The target is an AraC family transcriptional regulator from Pseudomonas sp. v388, possibly a single domain of it: MMNSITRPLSISQVAQGCSLSRSHFSRAFKKNTGYSPQDWFLHAKIERSKQLLESGMPITQVSLECGFADQSHFTRTFTRKTGQSPMAWRRAQIRD

The starting binder is a nanobody, numbered sequentially along its chain: QVQLQESGGGLVQAGGSLRLSCAASGRTYSTAGMGWFRQAPGKEREFVATVLWGIPATVYADFVKGRFTLSRDNAKNMVYLQMNSLKPEDTAVYYCGAATFRNEDPFGTNPDYWGQGTQVTVSS

Predicted structure:
Amino acid sequence: MMNSITRPLSISQVAQGCSLSRSHFSRAFKKNTGYSPQDWFLHAKIERSKQLLESGMPITQVSLECGFADQSHFTRTFTRKTGQSPMAWRRAQIRD
Amino acid sequence: QVQLQESGGGLVQAGGSLRLSCAASGRTYSTAGMGWFRQAPGKEREFVATVLWGIPATVYADFVKGRFTLSRDNAKNMVYLQMNSLKPEDTAVYYCGAATFRNEDPFGTNPDYWGQGTQVTVSS
């Protein structure tokens, strides 16, 4: 059931649920948001994780709440997208 | 874990306006998006509009773009649907839905949480 956690979001499930063809939904989504559905979801996960790190939530819990398979996956992805590890990010916020 | 409560439904004449509200409570920090869906008698539930976390954008179904405006108040965990120029074909039960970042389908008919729905009836 949780295949989308380990894979990109299923566009066909979203299109069926919104009564739209898969390609029509993707084009409309990107036109309206500037992101493909998959790119948006990753962006949103990273932005939410920044907020949760700043709030002091344990990094293991942050990874789970933001839909990553585990902390290692979260750390790699966060570092790739932001340039800092989650722990380094948290420390940088505290210094101010 | 997340509870959703809709309000603002009712009876309105064609051409009129209604404002729907959806209050979220519980573990709201886990939500990736919140939006509105509707279901008319004998029809499938269909997407209306959603607000997305992390970007300054809303997404509307083609049939409602221009007449409905979605907004949110993050401090209050509220999402609003301002519905103007209502038509009889807009008559439906309107549902608020919320999806977490753990959800495989945050936009579709399979959000993690649903409200109870609020009836909107547009008379001709």

All structures and binding changes described here are computed by a prediction model, not measured.

## Round 1: T31→I

T31, in the binder's CDR1, only grazes target R48. With T31→I, the binder is a stronger predicted hit than the starting design. The pose shifts, but I31 also just grazes R48, so the contacts do not explain the gain. This variant becomes the template, the best design so far, on which further substitutions are made.

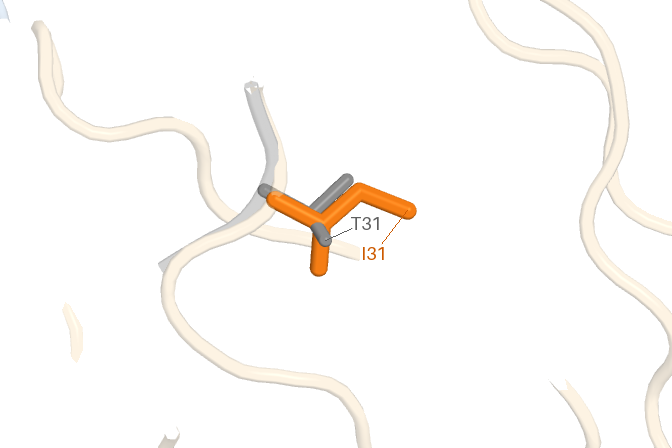
T31→I, with no target residue near enough to draw; in close-ups the old side chain is gray, the new one orange and target residues blue. In every panel, a dashed line is a polar contact in that particular model; the discussion ignores those that don't recur across predictions.

## Round 2: I31→P + N103→S

Binder I31 lightly touches target R48, and N103 in CDR3 lightly touches target F41. Versus the template, I31→P + N103→S is predicted to bind far worse.

P31 has no stable contact, while S103 still brushes F41. Binder R102 gains a salt bridge to target E65 as binder R27 loses its own, and binder Y29 loses both its backbone hydrogen bond to R48 and its packing on target L52. Proline may distort CDR1, although the two substitutions cannot be separated.

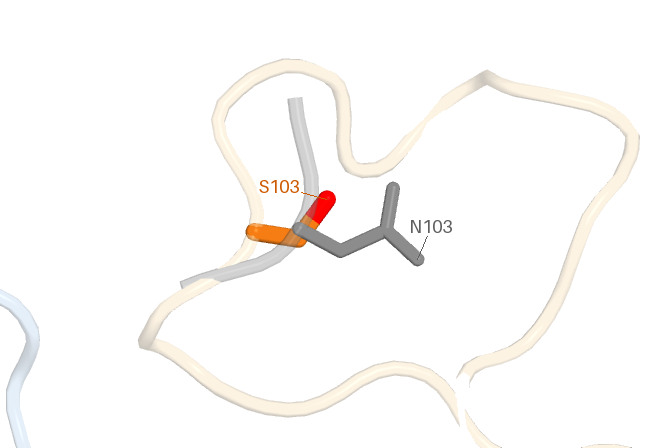
N103→S, with no target residue near enough to draw.

## Round 3: F101→R + N110→R

In CDR3, F101 lies against target A44, K45, R48 and C66, while N110 makes no lasting contact. The predicted effect of F101→R + N110→R on binding is a large reduction.

The variant cannot be placed on the target with confidence, so its contacts are unknown. One plausible cause is that R101 brings a positive charge to a site already lined by lysine and arginine, but R110 may contribute.

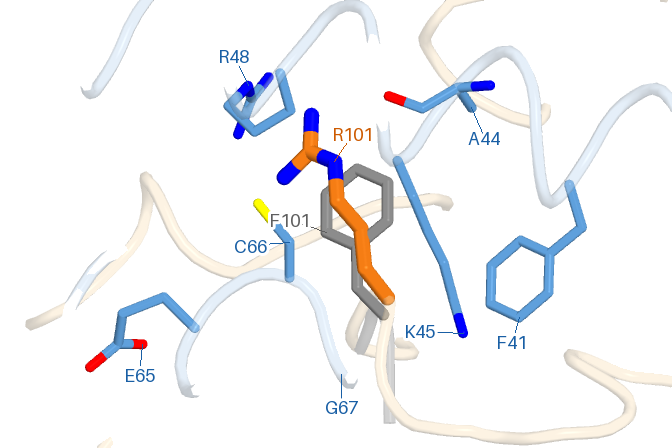
F101→R laid onto the template's pose, near target F41, A44, K45, R48 and C66.

## Round 4: G33→L + T58→A

Binder G33 in CDR1 has no stable contact, and T58 in CDR2 skims target S10 and I11. The binder is changed by G33→L + T58→A, and what follows in the prediction is enhanced binding.

L33 rests on target W40, A58 makes no lasting contact, and in the shifted pose binder V59 packs against target F29. The gain could come from added nonpolar contact or from the repositioning, and neither substitution can take sole credit. Both enter the template.

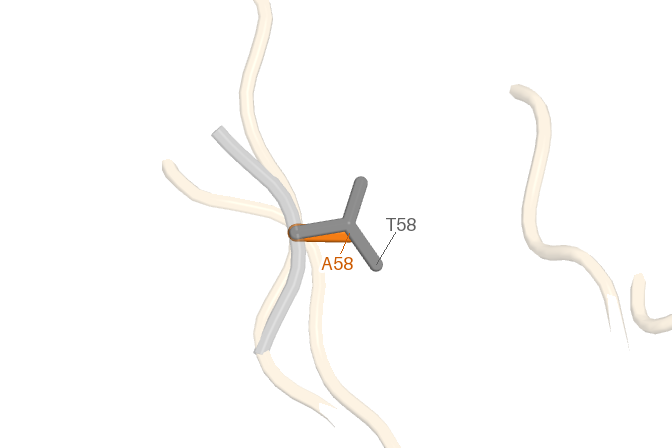
T58→A, with no target residue near enough to draw.

## Round 5: I31→L + F101→Y

Binder I31 grazes target R48, and F101 covers target A44, K45, R48 and C66. Compared with the template, the binder carrying I31→L + F101→Y shows a loss of predicted affinity.

L31 still grazes R48. Y101 keeps the phenylalanine's partners and adds a hydrogen bond to R48. Elsewhere, binder V59 gains target L9 and binder R102 leaves target L64. An extra hydrogen bond does not guarantee a gain, perhaps because the hydroxyl must shed water to form it.

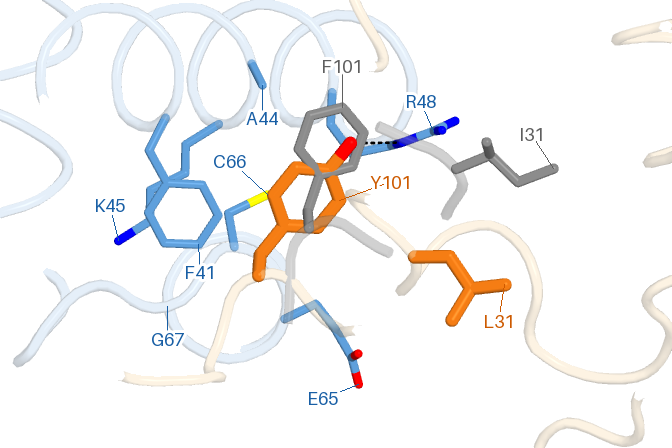
F101→Y + I31→L, with target A44, K45, R48 and C66 among the residues drawn.

## Round 6: V59→I + R102→S

Binder V59 sits against target F29, and binder R102 against target L64. The likely effect of V59→I + R102→S is that binding gets neither stronger nor weaker.

I59 keeps the F29 contact, as suits a similar branched hydrophobic residue. S102 only brushes target L64 and G67, which suggests that the arginine's packing matters little. The template is unchanged.

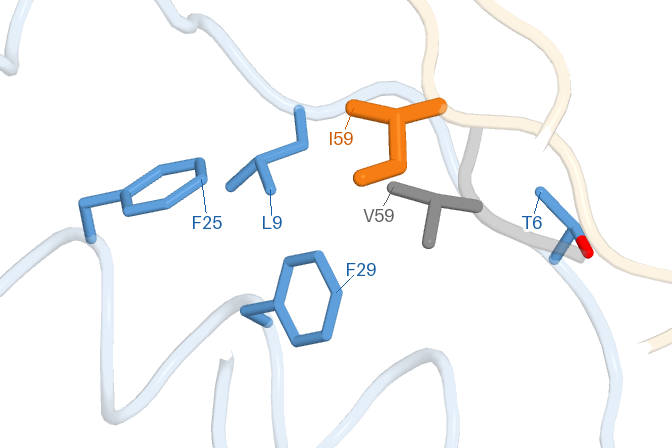
V59→I near target T6, L9, F25 and F29.

## Round 7: R27→L + A32→M

In CDR1, R27 forms a salt bridge with target E65, and A32 nestles against target F41. The binder with R27→L + A32→M is a far weaker predicted hit than the template.

It adopts a different pose, with L27 making no stable contact and M32 still on F41. The long methionine may not fit where alanine did, though this pair alone cannot establish that.

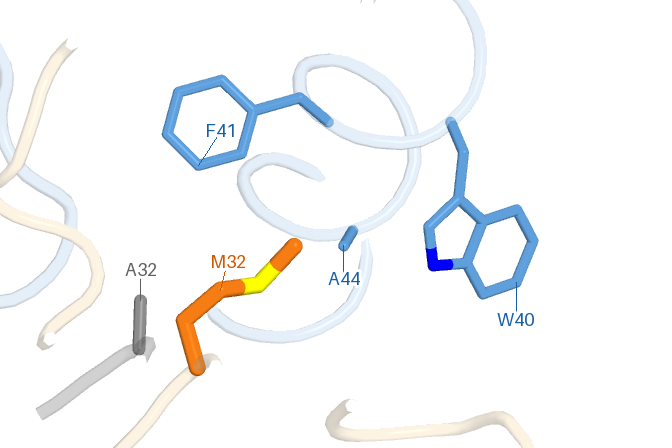
A32→M beside target W40, F41 and A44.

## Round 8: T109→D

T109 in the binder's CDR3 has no lasting contact with the target. Versus the template, T109→D is predicted to bind about equally well. The pose shifts, yet D109 also finds no partner, so its charge probably stays in solvent. The substitution is not kept.

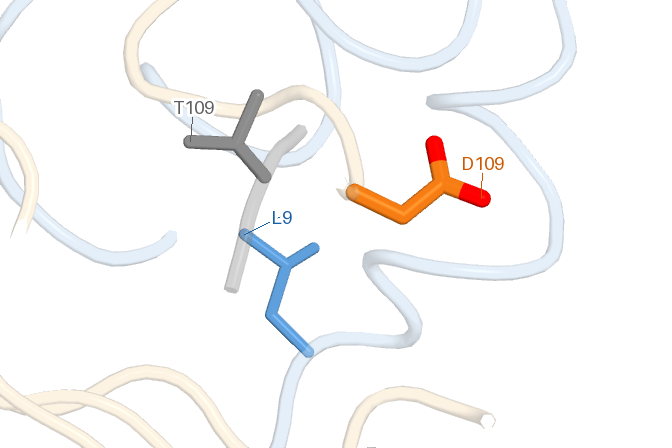
T109→D with target L9.

## Round 9: G54→E + F107→T

G54 in CDR2 lightly touches target H43, while F107 in CDR3 packs among target F25, F29, P37 and W40. The computed effect of G54→E + F107→T on binding is a large reduction.

E54 gains packing on target A44 and a salt bridge to target R48, but T107 reaches only F25. Binder I31 and P106 pick up contacts, while binder W53 loses its backbone hydrogen bond to W40 and its packing on A44 and target E47. Threonine is probably too small for the aromatic cluster, and glutamate may displace its neighbor W53.

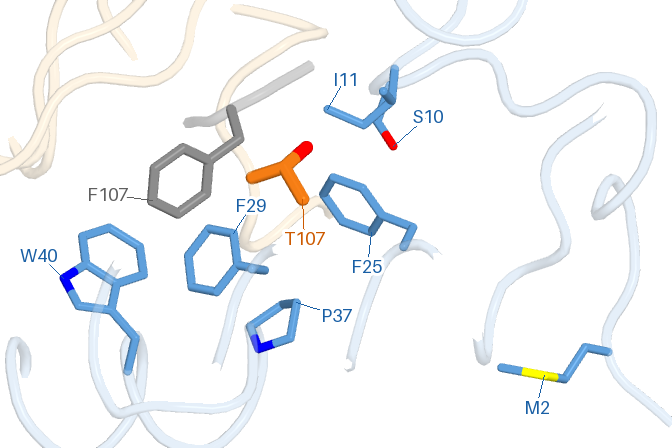
F107→T among target F25, F29, P37 and W40.

## Round 10: A32→T

Binder A32 packs against target F41. The binder is changed by A32→T alone, and the predicted consequence is severely impaired binding.

T32 touches both F41 and target W40, but the pose shifts and binder V59 comes off target F29. Together with round 7, this suggests a tight space where anything larger than alanine pushes the binder out of position.

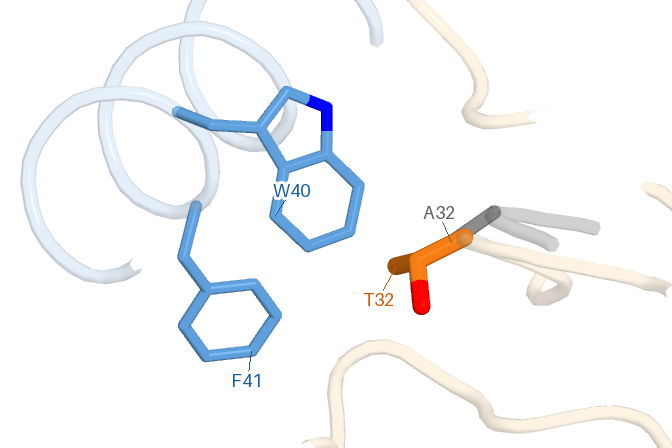
A32→T beside target W40 and F41.

## Round 11: L52→Y + R102→A

Binder L52 in CDR2 contacts target F29 and W40, and binder R102 contacts target L64. Compared with the template, the binder carrying L52→Y + R102→A shows lower predicted affinity.

Y52 keeps both partners, and A102 just brushes target E65 and G67. Binder I55 gains F29, but binder L33 loses W40 and V59 loses F29. Since shortening R102 is tolerated in round 6, crowding by the tyrosine is the likelier cause.

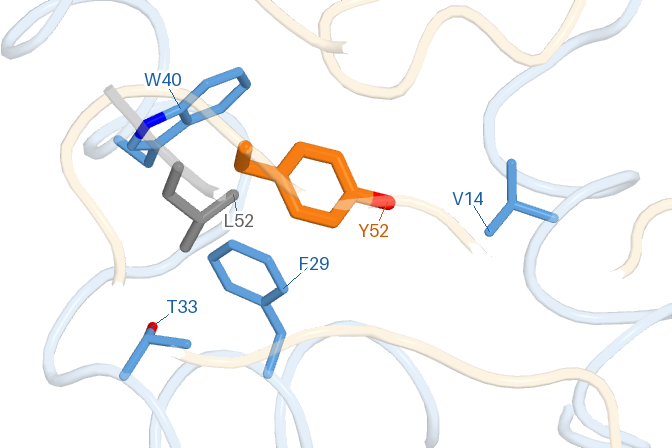
L52→Y near target V14, F29, T33 and W40.

## Round 12: L33→A + D105→N

Binder L33 rests on target W40, and D105 in CDR3 skims target I11 and R22. With L33→A + D105→N, binding is expected to get neither stronger nor weaker.

Neither new residue holds a stable contact, but binder P106 settles onto W40 as the pose shifts. That may compensate for the missing leucine, or the leucine's contact may be worth little. The template retains L33 and D105.

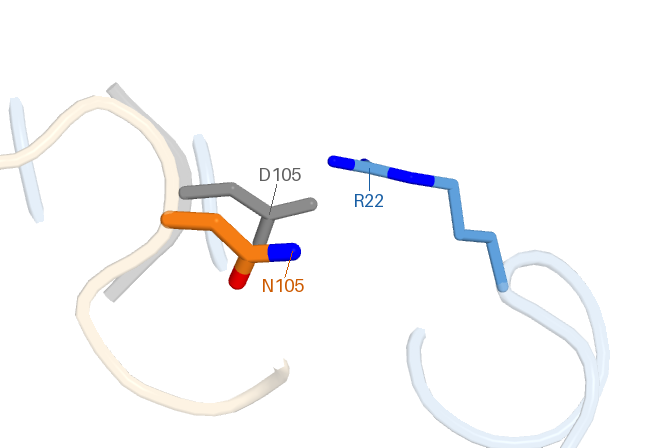
D105→N with target R22.

## Round 13: L33→F + D105→A

The starting contacts are again binder L33 on target W40 and binder D105 just reaching target I11 and R22. The binder with L33→F + D105→A is a much weaker predicted hit than the template.

F33 stays on W40 in a shifted pose, and A105 has no lasting contact. Round 12 loses the light contacts at 105 without penalty, so the rigid, bulky ring at 33 is the more probable cause, though it is not isolated.

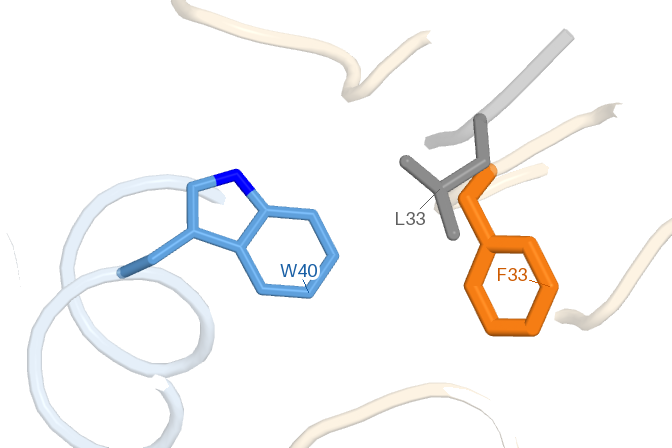
L33→F beside target W40.

## Round 14: L52→H + F101→Y

Binder L52 lies on target F29 and W40, and F101 on target A44, K45, R48 and C66. Versus the template, L52→H + F101→Y is predicted to bind far worse.

H52 keeps only W40, while Y101 retains its packing partners. Binder L33 loses W40, and binder W53 loses A44 and its backbone hydrogen bond to W40. A polar histidine probably suits this hydrophobic patch poorly, but Y101 also appears in the weaker variant of round 5 and may share responsibility.

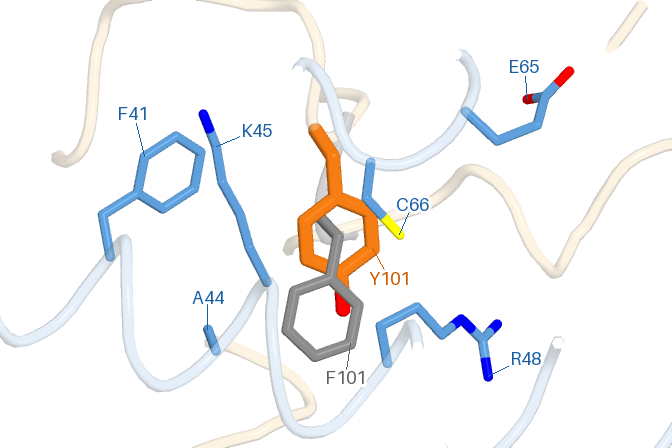
F101→Y near target F41, A44, K45, R48 and C66.

## Round 15: D105→N

Binder D105 has only glancing contact with target I11 and R22. The predicted effect of D105→N on its own is neutral, and it is not kept.

N105 brushes target Q13 instead, so the negative charge appears dispensable. By extension, L33→A in round 12 is probably close to neutral too.

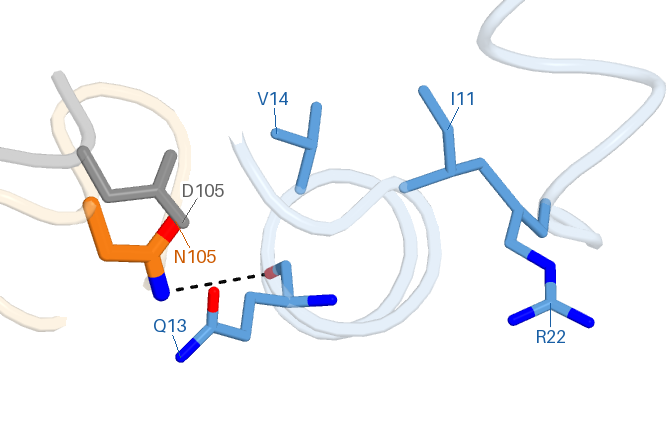
D105→N near target I11, Q13, V14 and R22.

## Round 16: R27→D

Binder R27 makes the salt bridge to target E65. The binder is changed by R27→D, with no net effect on predicted binding, and the template keeps its arginine.

The pose shifts and D27 has no stable partner. Even charge reversal is tolerated, perhaps because an exposed salt bridge gains little over contact with water. This points further toward A32→M as the cause of the loss in round 7.

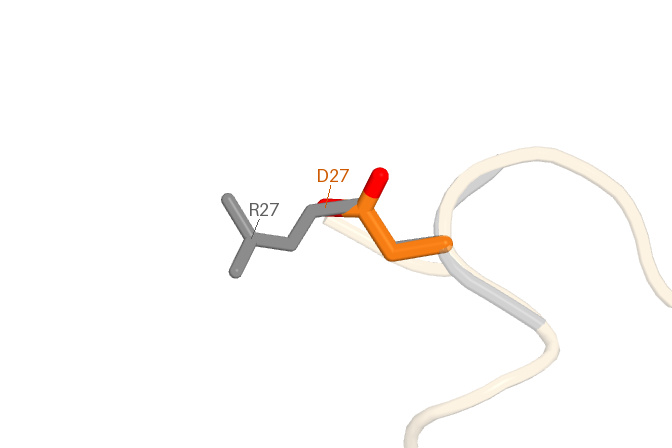
R27→D, with no target residue near enough to draw.

## Round 17: P106→E + T109→V

Binder P106 packs on target F41, while T109 has no lasting contact. Compared with the template, the binder carrying P106→E + T109→V shows a large loss of predicted affinity.

The pose shifts, and neither new residue holds on to the target. Position 109 accepts aspartate in round 8, so suspicion falls on losing the proline, which offers F41 a nonpolar ring and may brace the loop beside binder F107.

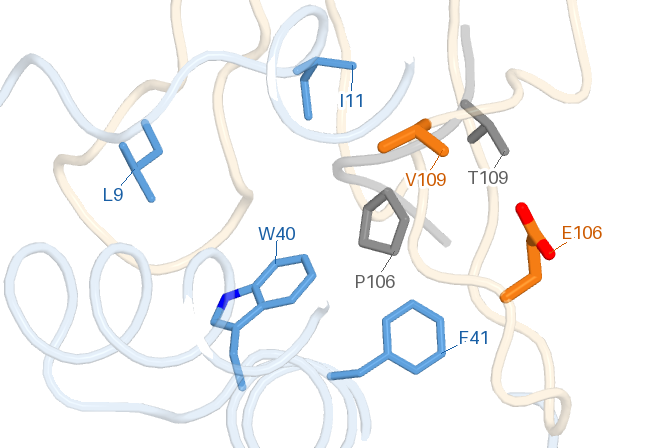
P106→E + T109→V near target L9, I11, W40 and F41.

## Round 18: W53→Y + E104→P

Binder W53 makes a backbone hydrogen bond to target W40 and lies along target A44, E47, R48 and Q51. E104 in CDR3 has no stable contact. The likely effect of W53→Y + E104→P is that binding gets stronger.

In a shifted pose, Y53 preserves the backbone bond and the packing on A44, E47 and R48, and now hydrogen-bonds to Q51. P104 makes no lasting contact but could stiffen CDR3. Either may account for the gain, and both enter the template.

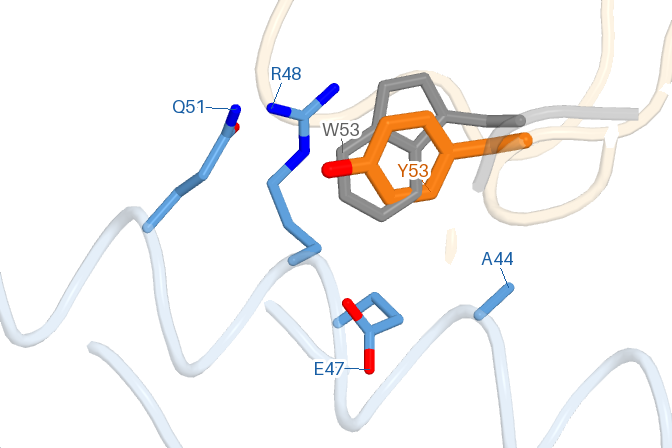
W53→Y with target A44, E47, R48 and Q51.

## What the target wants

The best design carries T31→I + G33→L + W53→Y + T58→A + E104→P and is predicted to bind far better than the starting nanobody, with a confidently modelled interface.

Final sequence: QVQLQESGGGLVQAGGSLRLSCAASGRTYSIALMGWFRQAPGKEREFVATVLYGIPAAVYADFVKGRFTLSRDNAKNMVYLQMNSLKPEDTAVYYCGAATFRNPDPFGTNPDYWGQGTQVTVSS

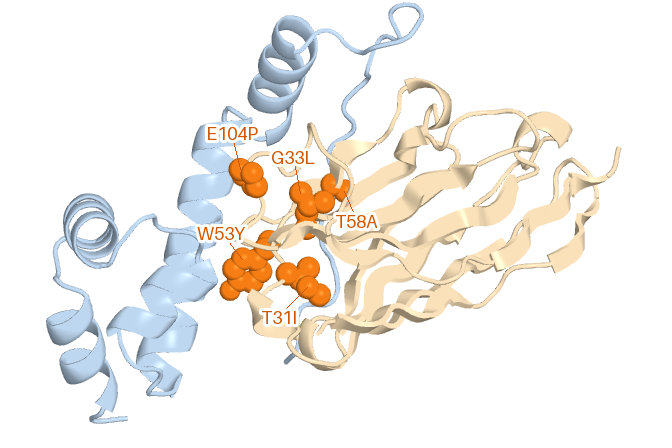
The final complex, with the target pale blue, the binder pale orange and side chains that differ from the start as orange spheres.

The predictions favor close nonpolar packing on the target's aromatic residues F25, F29, W40 and F41. On the binder, this means a large aromatic at 107, leucine at 52, proline at 106, valine or isoleucine at 59, and a small alanine at 32. Position 33 accepts leucine or alanine, and binder I55 extends the patch over target T33, Y35 and W40.

Along the target helix from H43 to Q51, the predictions favor binder F101 over A44, K45 and R48, with Y53 reaching Q51. Binder Y29, Y53 and G54 add backbone hydrogen bonds to target R48, W40 and H43, respectively. Isoleucine is preferred at binder position 31, for reasons the contacts leave open.

The charges at binder positions 27, 102 and 105 appear optional, even though R27 and D105 form salt bridges in the final model. The clearest thing to avoid is extra bulk at 32. Paired substitutions also argue, less directly, against proline at 31, rings at 33 or 52, arginine or tyrosine at 101, glutamate at 54 or 106, and a small polar residue at 107.